Engineer: A phenylalanine sits on a helix of ribosome hibernation promoting factor from Piscirickettsia, amid a tyrosine, histidines, serines and lysines. That patch is the site for a 90-residue minibinder.

The target sequence is MQVTVTGHHIPLSHSLRNFTKQKLGKLSQHSEEILHADVVLTHQSGRNKAEVKVAIPGHNLVSHANGRDMYHILSLAISKVTKQLVKVKEKRTTRRTQAHTITTEDSEQS

The starting binder is SRRRRLRRFRRRFRRFLRRRLPGNPEAQDAAADILSMMSFADRANDDDFEDLLEALNGSLEEKRDFFREYVGDDAFDELLRRFRRILRSA

This is the structural model for those sequences.
């Protein structure tokens, strides 16, 4: 999985990059098919925006969040795209009826 | 609690570096960056707090040589040991 983190009108700090990579690393626990994840962090007029794009075969998932706390909105945007990723996986699993993926364990989202 | 210990570490880190931040923008930016990350700890949920601690460990390791240059090897290594005790406490 390739990861990029970009800052618009804000210097991309080492700590923001490290936190982002730490959070995105957990996404691979939900899917081994993630091709790349791209995060754009923007600051304008005292407001922050985080946009997260996750590419899997057949889908490009997008989320965003706005707010004053960059770490919070980053966590929120990643949580939103994680929910989308889970929904896509559930649709594929339902068609194939893979019991071990759907019915037995929801603890894989730690 | 680990959160209270991190807040105490943040105060110590800020005080420690205040005397030794010359007109070097890279060192000032590195210090401000790490302080900003620690300041979010008070607002983080438990999951984000754990991710924050792991990311802080990485940031401190990445900038170890920069901080040692400005504050001395022994002094910065003691700060790292104090942080590592927080990280290892569960």
């Amino acid at each position: 999985m390739q990861v990029t983190v970009t800052g618009h009108h804000i210097p991309l700090s080492h700590s923001l990059r490290n936190f982002t990579k730490q959070k995105l690393g957990k996404l691979s626990q939900h899917s081994e098919e993630i091709l790349h994840a791209d995060v754009v962090l923007t600051h304008q007029s005292g407001r922050n925006k985080a946009e997260v794009k996750v590419a899997i075969p057949g889908h490009n998932l997008v989320s965003h969040a706005n707010g004053r706390d960059m770490y919070h909105i980053l966590s929120l945007a990643i949580s939103k795209v994680t929910k989308q990723l889970v929904k896509v996986k559930e649709k594929r699993t339902t068609r194939r009826t893979q019991a071990h993926t759907i019915t037995t364990e929801d603890s894989e989202q730690s | 609690s680990r959160r209270r210990r991190l807040r105490r570490f943040r105060r110590r880190f800020r005080r420690f570096l205040r005397r030794r931040l010359p007109g070097n923008p890279e060192a000032q930016d590195a210090a401000a960056d790490i302080l900003s990350m620690m300041s979010f700890a008070d607002r983080a949920n438990d999951d984000d707090f754990e991710d924050l601690l792991e990311a802080l460990n990485g940031s401190l390791e990445e900038k170890r040589d920069f901080f040692r240059e400005y504050v001395g090897d022994d002094a910065f290594d003691e700060l790292l040991r104090r942080f590592r005790r927080i990280l290892r406490s569960a």

What holds them together?

Analyst: Every structure and outcome here is computed, and no effect on binding has been tested experimentally. The binder's second helix meets the target's Ser13, Ser15, Phe19, Asp69 and Tyr71. Its third helix runs along the target from His14 to Lys26. Each new design is compared with the best design so far.

Engineer: Take G58E, in the third helix. The binder's Gly58 only grazes the target's Asn18.

Analyst: Predicted binding is essentially unchanged, so the starting design stays. Glutamate rests against Asn18, while the binder's Asp51 loses its hydrogen bond to the target's Gln22, perhaps offsetting the gain.

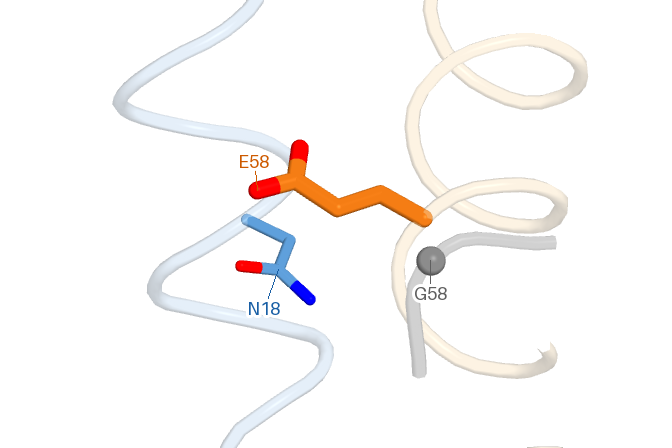
G58E beside the target's Asn18, with the old side chain gray, the new one orange and target residues blue. In every panel, a dashed line is a polar contact in that particular model; the discussion ignores those that don't recur across predictions.

Engineer: What about M37Q+L52E+E62D? The binder's Met37 lies against the target's Ser15, Phe19 and Tyr71, Leu52 brushes Phe19, and Glu62 hydrogen-bonds to Asn18.

Analyst: The combination is predicted to diminish binding sharply and is dropped. No reliable bound arrangement emerges. Putting polar and charged groups beside an aromatic patch could be costly, but no single substitution can be blamed.

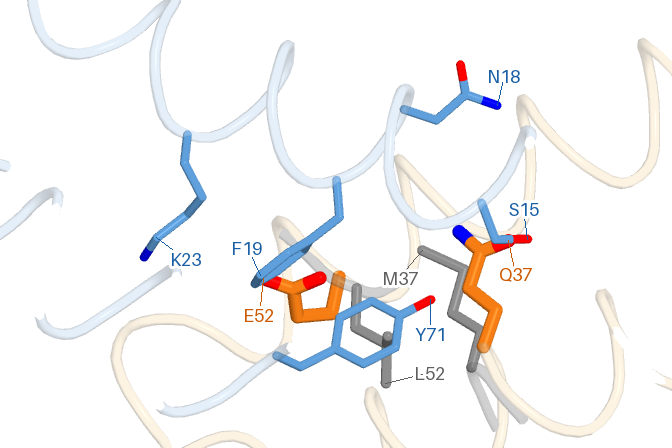
M37Q and L52E laid onto the earlier pose, near the target's Ser15, Phe19 and Tyr71.

Engineer: And A55I? The binder's Ala55 sits against the target's Asn18 and Phe19.

Analyst: This is also predicted to diminish binding greatly, so alanine stays. The binder finds no convincing placement. The helices probably approach too closely here to admit a larger, branched side chain.

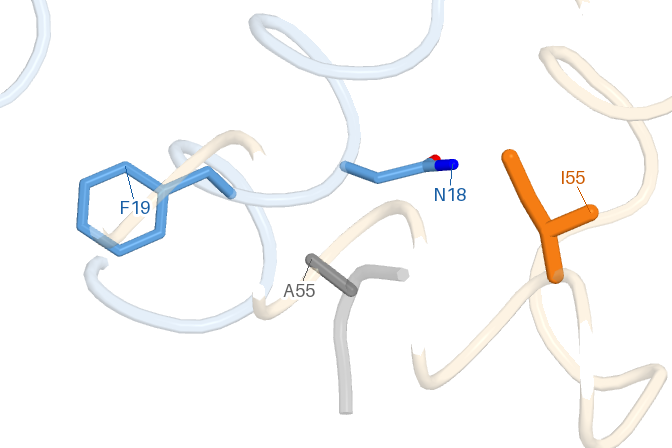
A55I laid onto the earlier pose, with the target's Asn18 and Phe19.

Engineer: How does L52M fare, given the slight contact between the binder's Leu52 and the target's Phe19?

Analyst: It is predicted to boost binding and becomes the best design so far. Methionine settles against Phe19, as does the binder's Phe40, and Glu62 gains a hydrogen bond to the target's His14. A flexible, unbranched side chain may follow the ring's surface better than leucine.

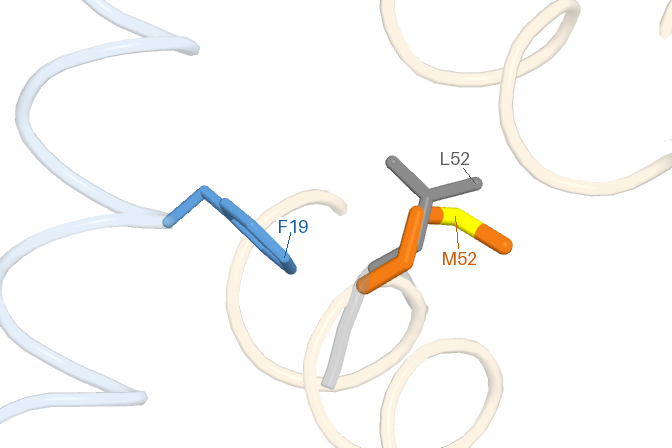
L52M beside the target's Phe19.

Engineer: With Met52 in place, what does G58E do? The binder's glycine still just skims the target's Asn18.

Analyst: Now it is predicted to boost binding, and it is kept. Glutamate meets Asn18 and forms a salt bridge with the target's Lys21. The binder's Ser36 gains a hydrogen bond to Tyr71, though those from Asp51 to Gln22 and Ser59 to Ser15 disappear. The salt bridge may help, as may replacing glycine within a helix, but the benefit seems to depend on context.

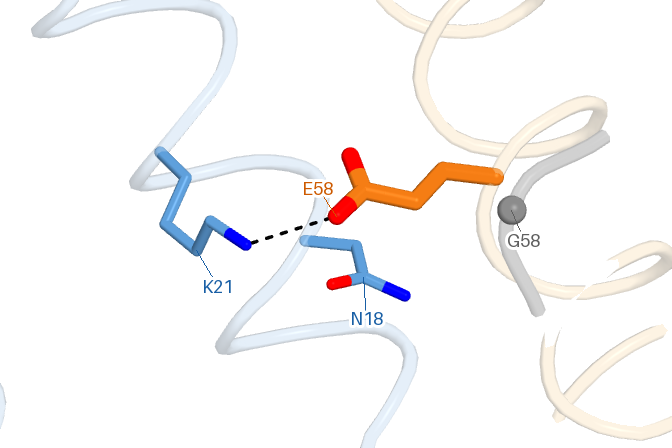
G58E with the target's Asn18 and Lys21.

Engineer: Consider D33E+F40P+D48P. The binder's Asp33 hydrogen-bonds to the target's Ser13, Ser15 and nearby backbone. Phe40 contacts Phe19, Tyr71 and His72, while Asp48 pairs with Lys23 and hydrogen-bonds to Ser75.

Analyst: The set is predicted to diminish binding severely, yields no dependable complex and is discarded. Proline cannot donate a backbone hydrogen bond, so both helices may suffer, although the individual effects are inseparable.

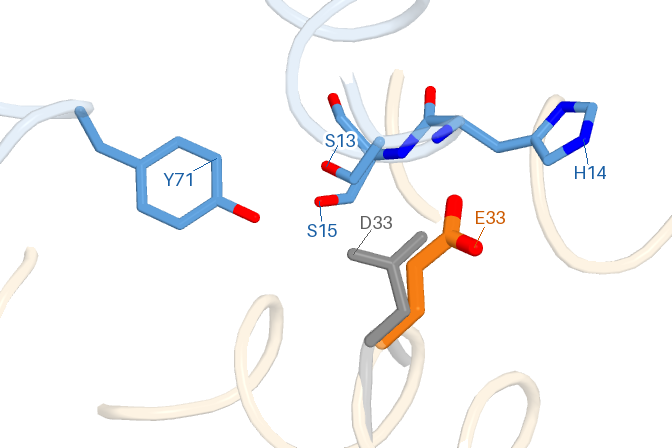
D33E laid onto the earlier pose, near the target's Ser13, His14, Ser15 and Tyr71.

Engineer: What of K63Y? The binder's Lys63 leans on the target's His14.

Analyst: It is predicted to diminish binding, so lysine remains. Tyrosine still meets His14, and the binder's Asp33 moves against Ser13, but Ser36 loses its bond to Tyr71 and Phe40 leaves Phe19. Those distant losses may account for the decline.

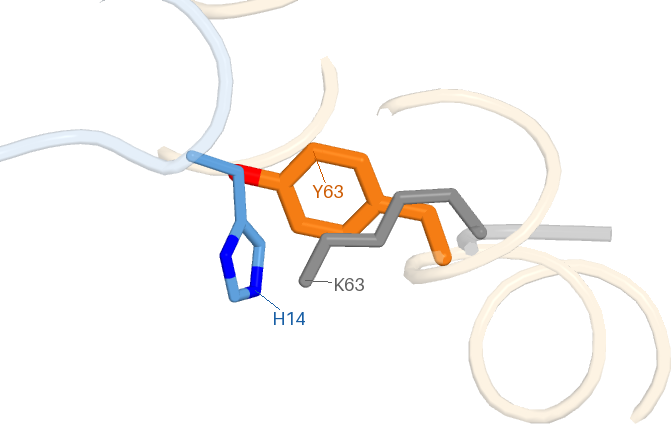
K63Y beside the target's His14.

Engineer: And M37G+K63Y+A75E? The binder's Met37 now touches the target's Ser15, and Lys63 touches His14. The binder's Ala75, in its fourth helix, has no lasting target contact.

Analyst: Together they are predicted to boost binding, and all three carry forward. Gly37 grazes the target's Tyr71, Tyr63 meets His14, and Glu75 makes no steady contact. The binder's Asp33 nestles against Ser13, Asp51 regains its bond to Gln22, and Ser59 bonds to Ser15's backbone, while Ser36 releases Tyr71. Removing methionine might let the helices settle differently, but none of the three can claim the credit alone.

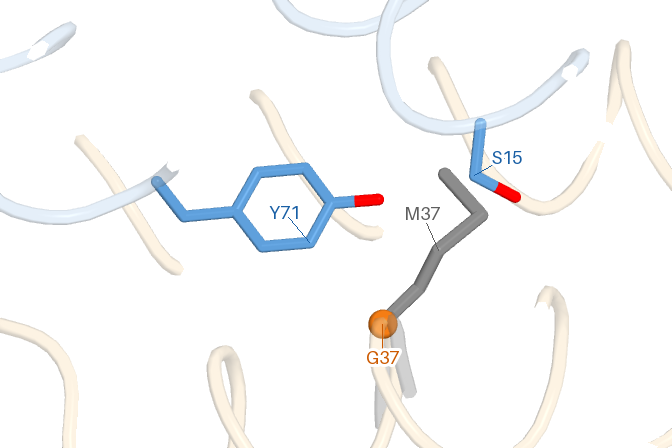
M37G with the target's Ser15 and Tyr71.

Engineer: What happens with E54P, where the binder's Glu54 rests on the target's Gln22?

Analyst: Predicted binding holds about level, and glutamate stays. Proline keeps the contact, though the binder's hydrogen bonds from Asp51 to Gln22 and Glu62 to His14 vanish. The contacts don't explain why a helix breaker is tolerated.

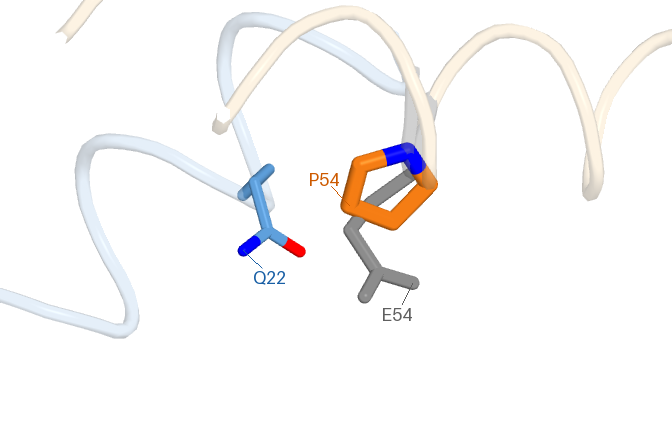
E54P beside the target's Gln22.

Engineer: And E54I, replacing that same glutamate against the target's Gln22?

Analyst: Again there is no clear predicted change, and it isn't adopted. Isoleucine also touches Gln22, suggesting that this contact needs no particular chemistry.

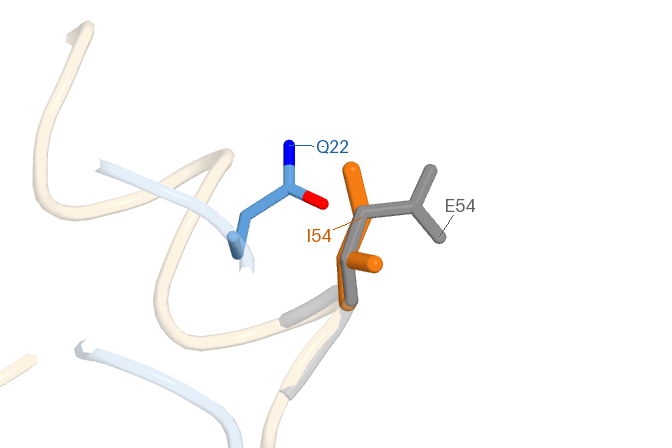
E54I beside the target's Gln22.

Engineer: How about E58D? In the best design so far, the binder's Glu58 contacts only the target's Asn18.

Analyst: Binding is predicted to stay much the same, so Glu58 remains. Aspartate reaches Asn18 too, while the binder's Asp51 loses its bond to Gln22. With the Lys21 salt bridge already absent, the extra length may matter little.

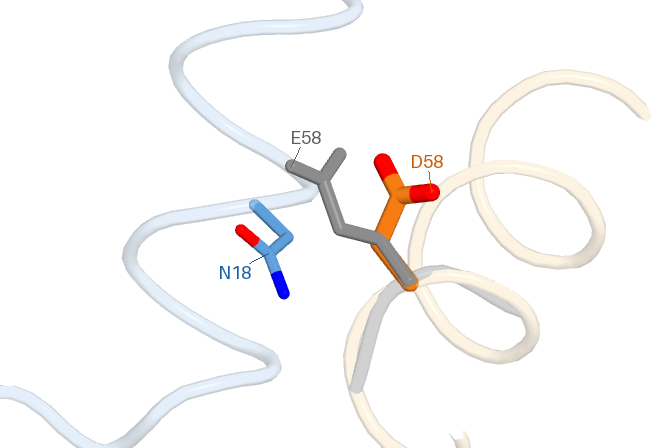
E58D beside the target's Asn18.

Engineer: Then M52F. The binder's Met52 now lies against both Phe19 and Tyr71 of the target.

Analyst: It is predicted to diminish binding substantially and is rejected. Phenylalanine touches both rings, but the binder's Asp33 loses its hydrogen bonds to Ser15 and the backbone of His14 and Ser15, turning to Tyr71. The binder's Ser59 and Tyr63 pick up His14's backbone. The rigid ring probably shifts the binder, and the replacement bonds seem not to compensate.

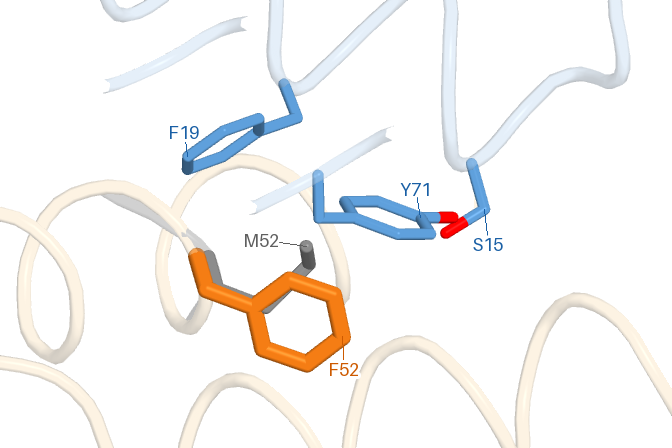
M52F with the target's Ser15, Phe19 and Tyr71.

Engineer: What about D33S+S36M+D48S? The binder's Asp33 bonds around the target's Ser13 to Ser15, Ser36 brushes Tyr71, and Asp48 engages Lys23 and Ser75.

Analyst: These are predicted to diminish binding heavily, so none is kept. Ser33 bonds to the target's Ser13, Ser15 and Tyr71, but not the His14 and Ser15 backbone. Met36 meets Tyr71, and Ser48 offers Lys23 only a hydrogen bond. The binder's Asp51 and Ser59 also lose bonds. Both carboxylates may matter, since aspartate suits a lysine or the exposed backbone amides at a helix's start, but their effects aren't isolated.

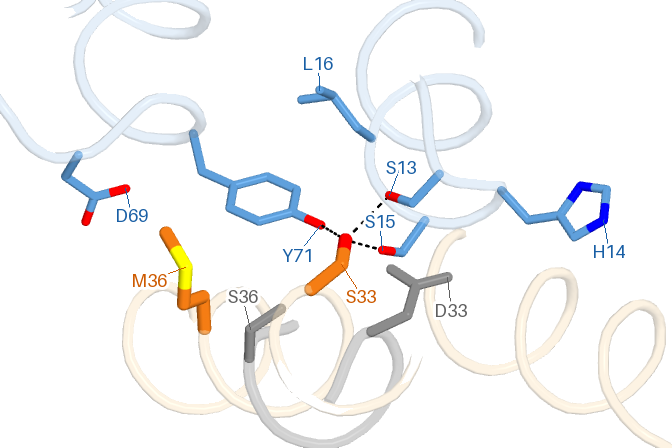
D33S and S36M near the target's Ser13, His14, Ser15 and Tyr71.

Engineer: Take I34L+S36N+E62Q. The binder's Ile34 skims the target's Ser15, Ser36 skims Tyr71, and Glu62 hydrogen-bonds to His14 and Asn18.

Analyst: The predicted effect is negligible, and the set is left behind. Leu34 remains marginal, and Asn36 makes no persistent contact. Gln62 still bonds to Asn18 and touches His14, so the lost hydrogen bond to His14 appears dispensable.

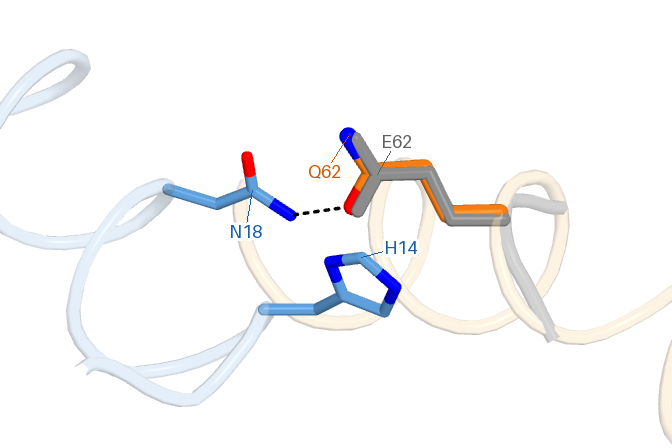
E62Q with the target's His14 and Asn18.

Engineer: And E62N alone, replacing the binder's link to the target's His14 and Asn18?

Analyst: Predicted binding is steady, and Glu62 stays. Asparagine behaves like glutamine, touching His14 and bonding to Asn18. A neutral amide apparently suffices.

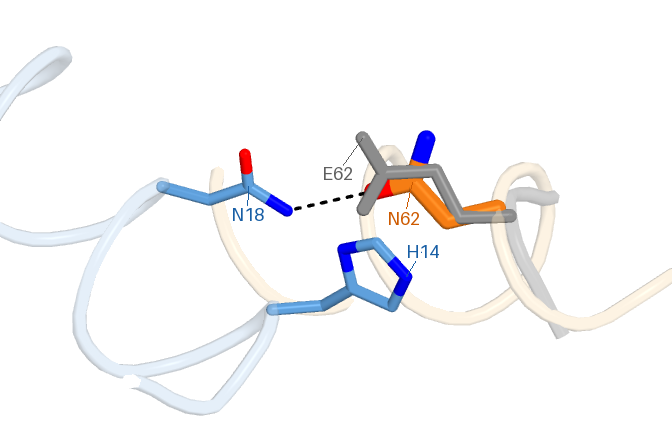
E62N with the target's His14 and Asn18.

Engineer: What of E54N+E58T+Y63Q? Those binder positions currently meet the target's Gln22, Asn18 and His14, respectively.

Analyst: They leave predicted binding about where it was and are not carried forward. Each replacement keeps its partner, and the binder's Ser59 adds a bond to His14's backbone. These positions seem to accept varied polar side chains.

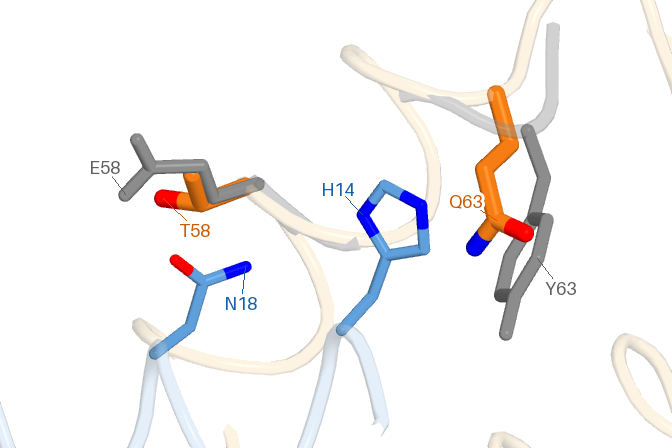
E58T and Y63Q with the target's His14 and Asn18.

Engineer: How does Y63F do? It removes the hydroxyl from the binder's Tyr63, which rests on the target's His14.

Analyst: That is predicted to diminish binding, so tyrosine stays. Phenylalanine has no stable target contact. The binder's Glu62 also eases off His14, and the bonds from Asp51 to Gln22 and Ser59 to Ser15's backbone go. A polar tip may help here, since lysine, tyrosine and glutamine all maintain the His14 contact.

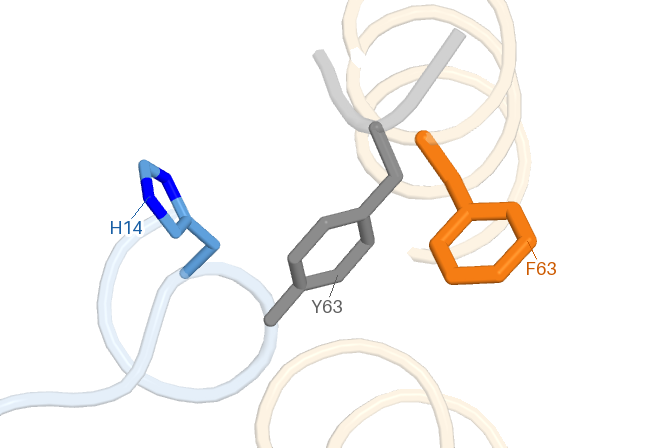
Y63F beside the target's His14.

Engineer: And S59D? The binder's Ser59 touches the target's His14 and hydrogen-bonds to Ser15 and Asn18.

Analyst: It is predicted to diminish binding by a wide margin and is dropped. Aspartate still meets His14 and bonds to Asn18 and Ser15's backbone, but both it and the binder's Asp33 lose hydrogen bonds to Ser15's side chain. Asp51 also releases Gln22. Another carboxylate may crowd and repel Asp33.

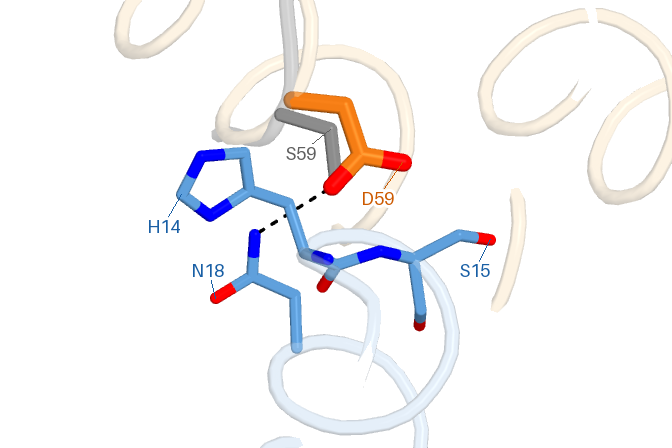
S59D with the target's His14, Ser15 and Asn18.

Engineer: What about D33E+F40W+A55F? The binder's Asp33 holds the target's Ser13 to Ser15, Phe40 meets Phe19, Tyr71 and His72, and Ala55 meets Asn18 and Phe19.

Analyst: The trio is predicted to diminish binding drastically, gives no trustworthy bound structure and is discarded. Every side chain grows. Crowding at position 55 would fit the A55I result, though the other substitutions may contribute.

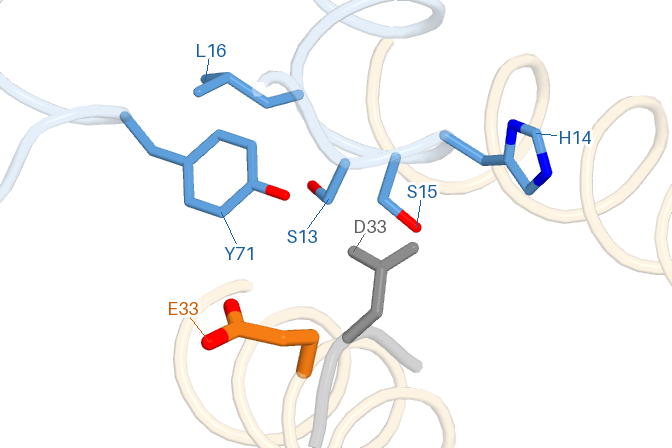
D33E laid onto the earlier pose, near the target's Ser13, His14, Ser15 and Tyr71.

Engineer: Which design comes out on top?

Analyst: The one carrying M37G+L52M+G58E+K63Y+A75E. It is predicted to bind far better than the start, and its interface is modeled with confidence.

Its sequence is SRRRRLRRFRRRFRRFLRRRLPGNPEAQDAAADILSGMSFADRANDDDFEDMLEALNESLEEYRDFFREYVGDDEFDELLRRFRRILRSA

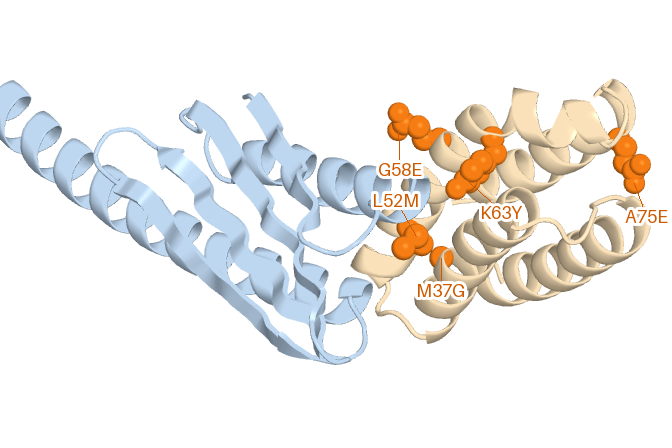
The final complex, with the target pale blue, the binder pale orange and side chains that differ from the start as orange spheres.

Engineer: So what does this target want from a binder?

Analyst: The predictions favor a snug nonpolar center around the target's Phe19 and Tyr71, with flexible methionine at binder position 52, small alanine at 55 and phenylalanine at 40. Beside it, they favor the binder's Asp33 and a small, neutral Ser59 hydrogen-bonding around the target's Ser15. The binder's Asp48 and Asp51 complement the target's Lys23 and Lys26, and its Arg43 pairs with Asp69. Support for positions 33, 40 and 48 comes from combined substitutions, and for 43 and 51 from modeled contacts alone.

Binder position 54 is permissive, 58 and 62 accept several polar residues, and 63 seems to prefer a polar tip, depending on context. The predictions argue against bulk at 55, phenylalanine at 52 or 63, aspartate at 59, and any added contact that comes at the cost of the hydrogen-bond network around the target's Ser15.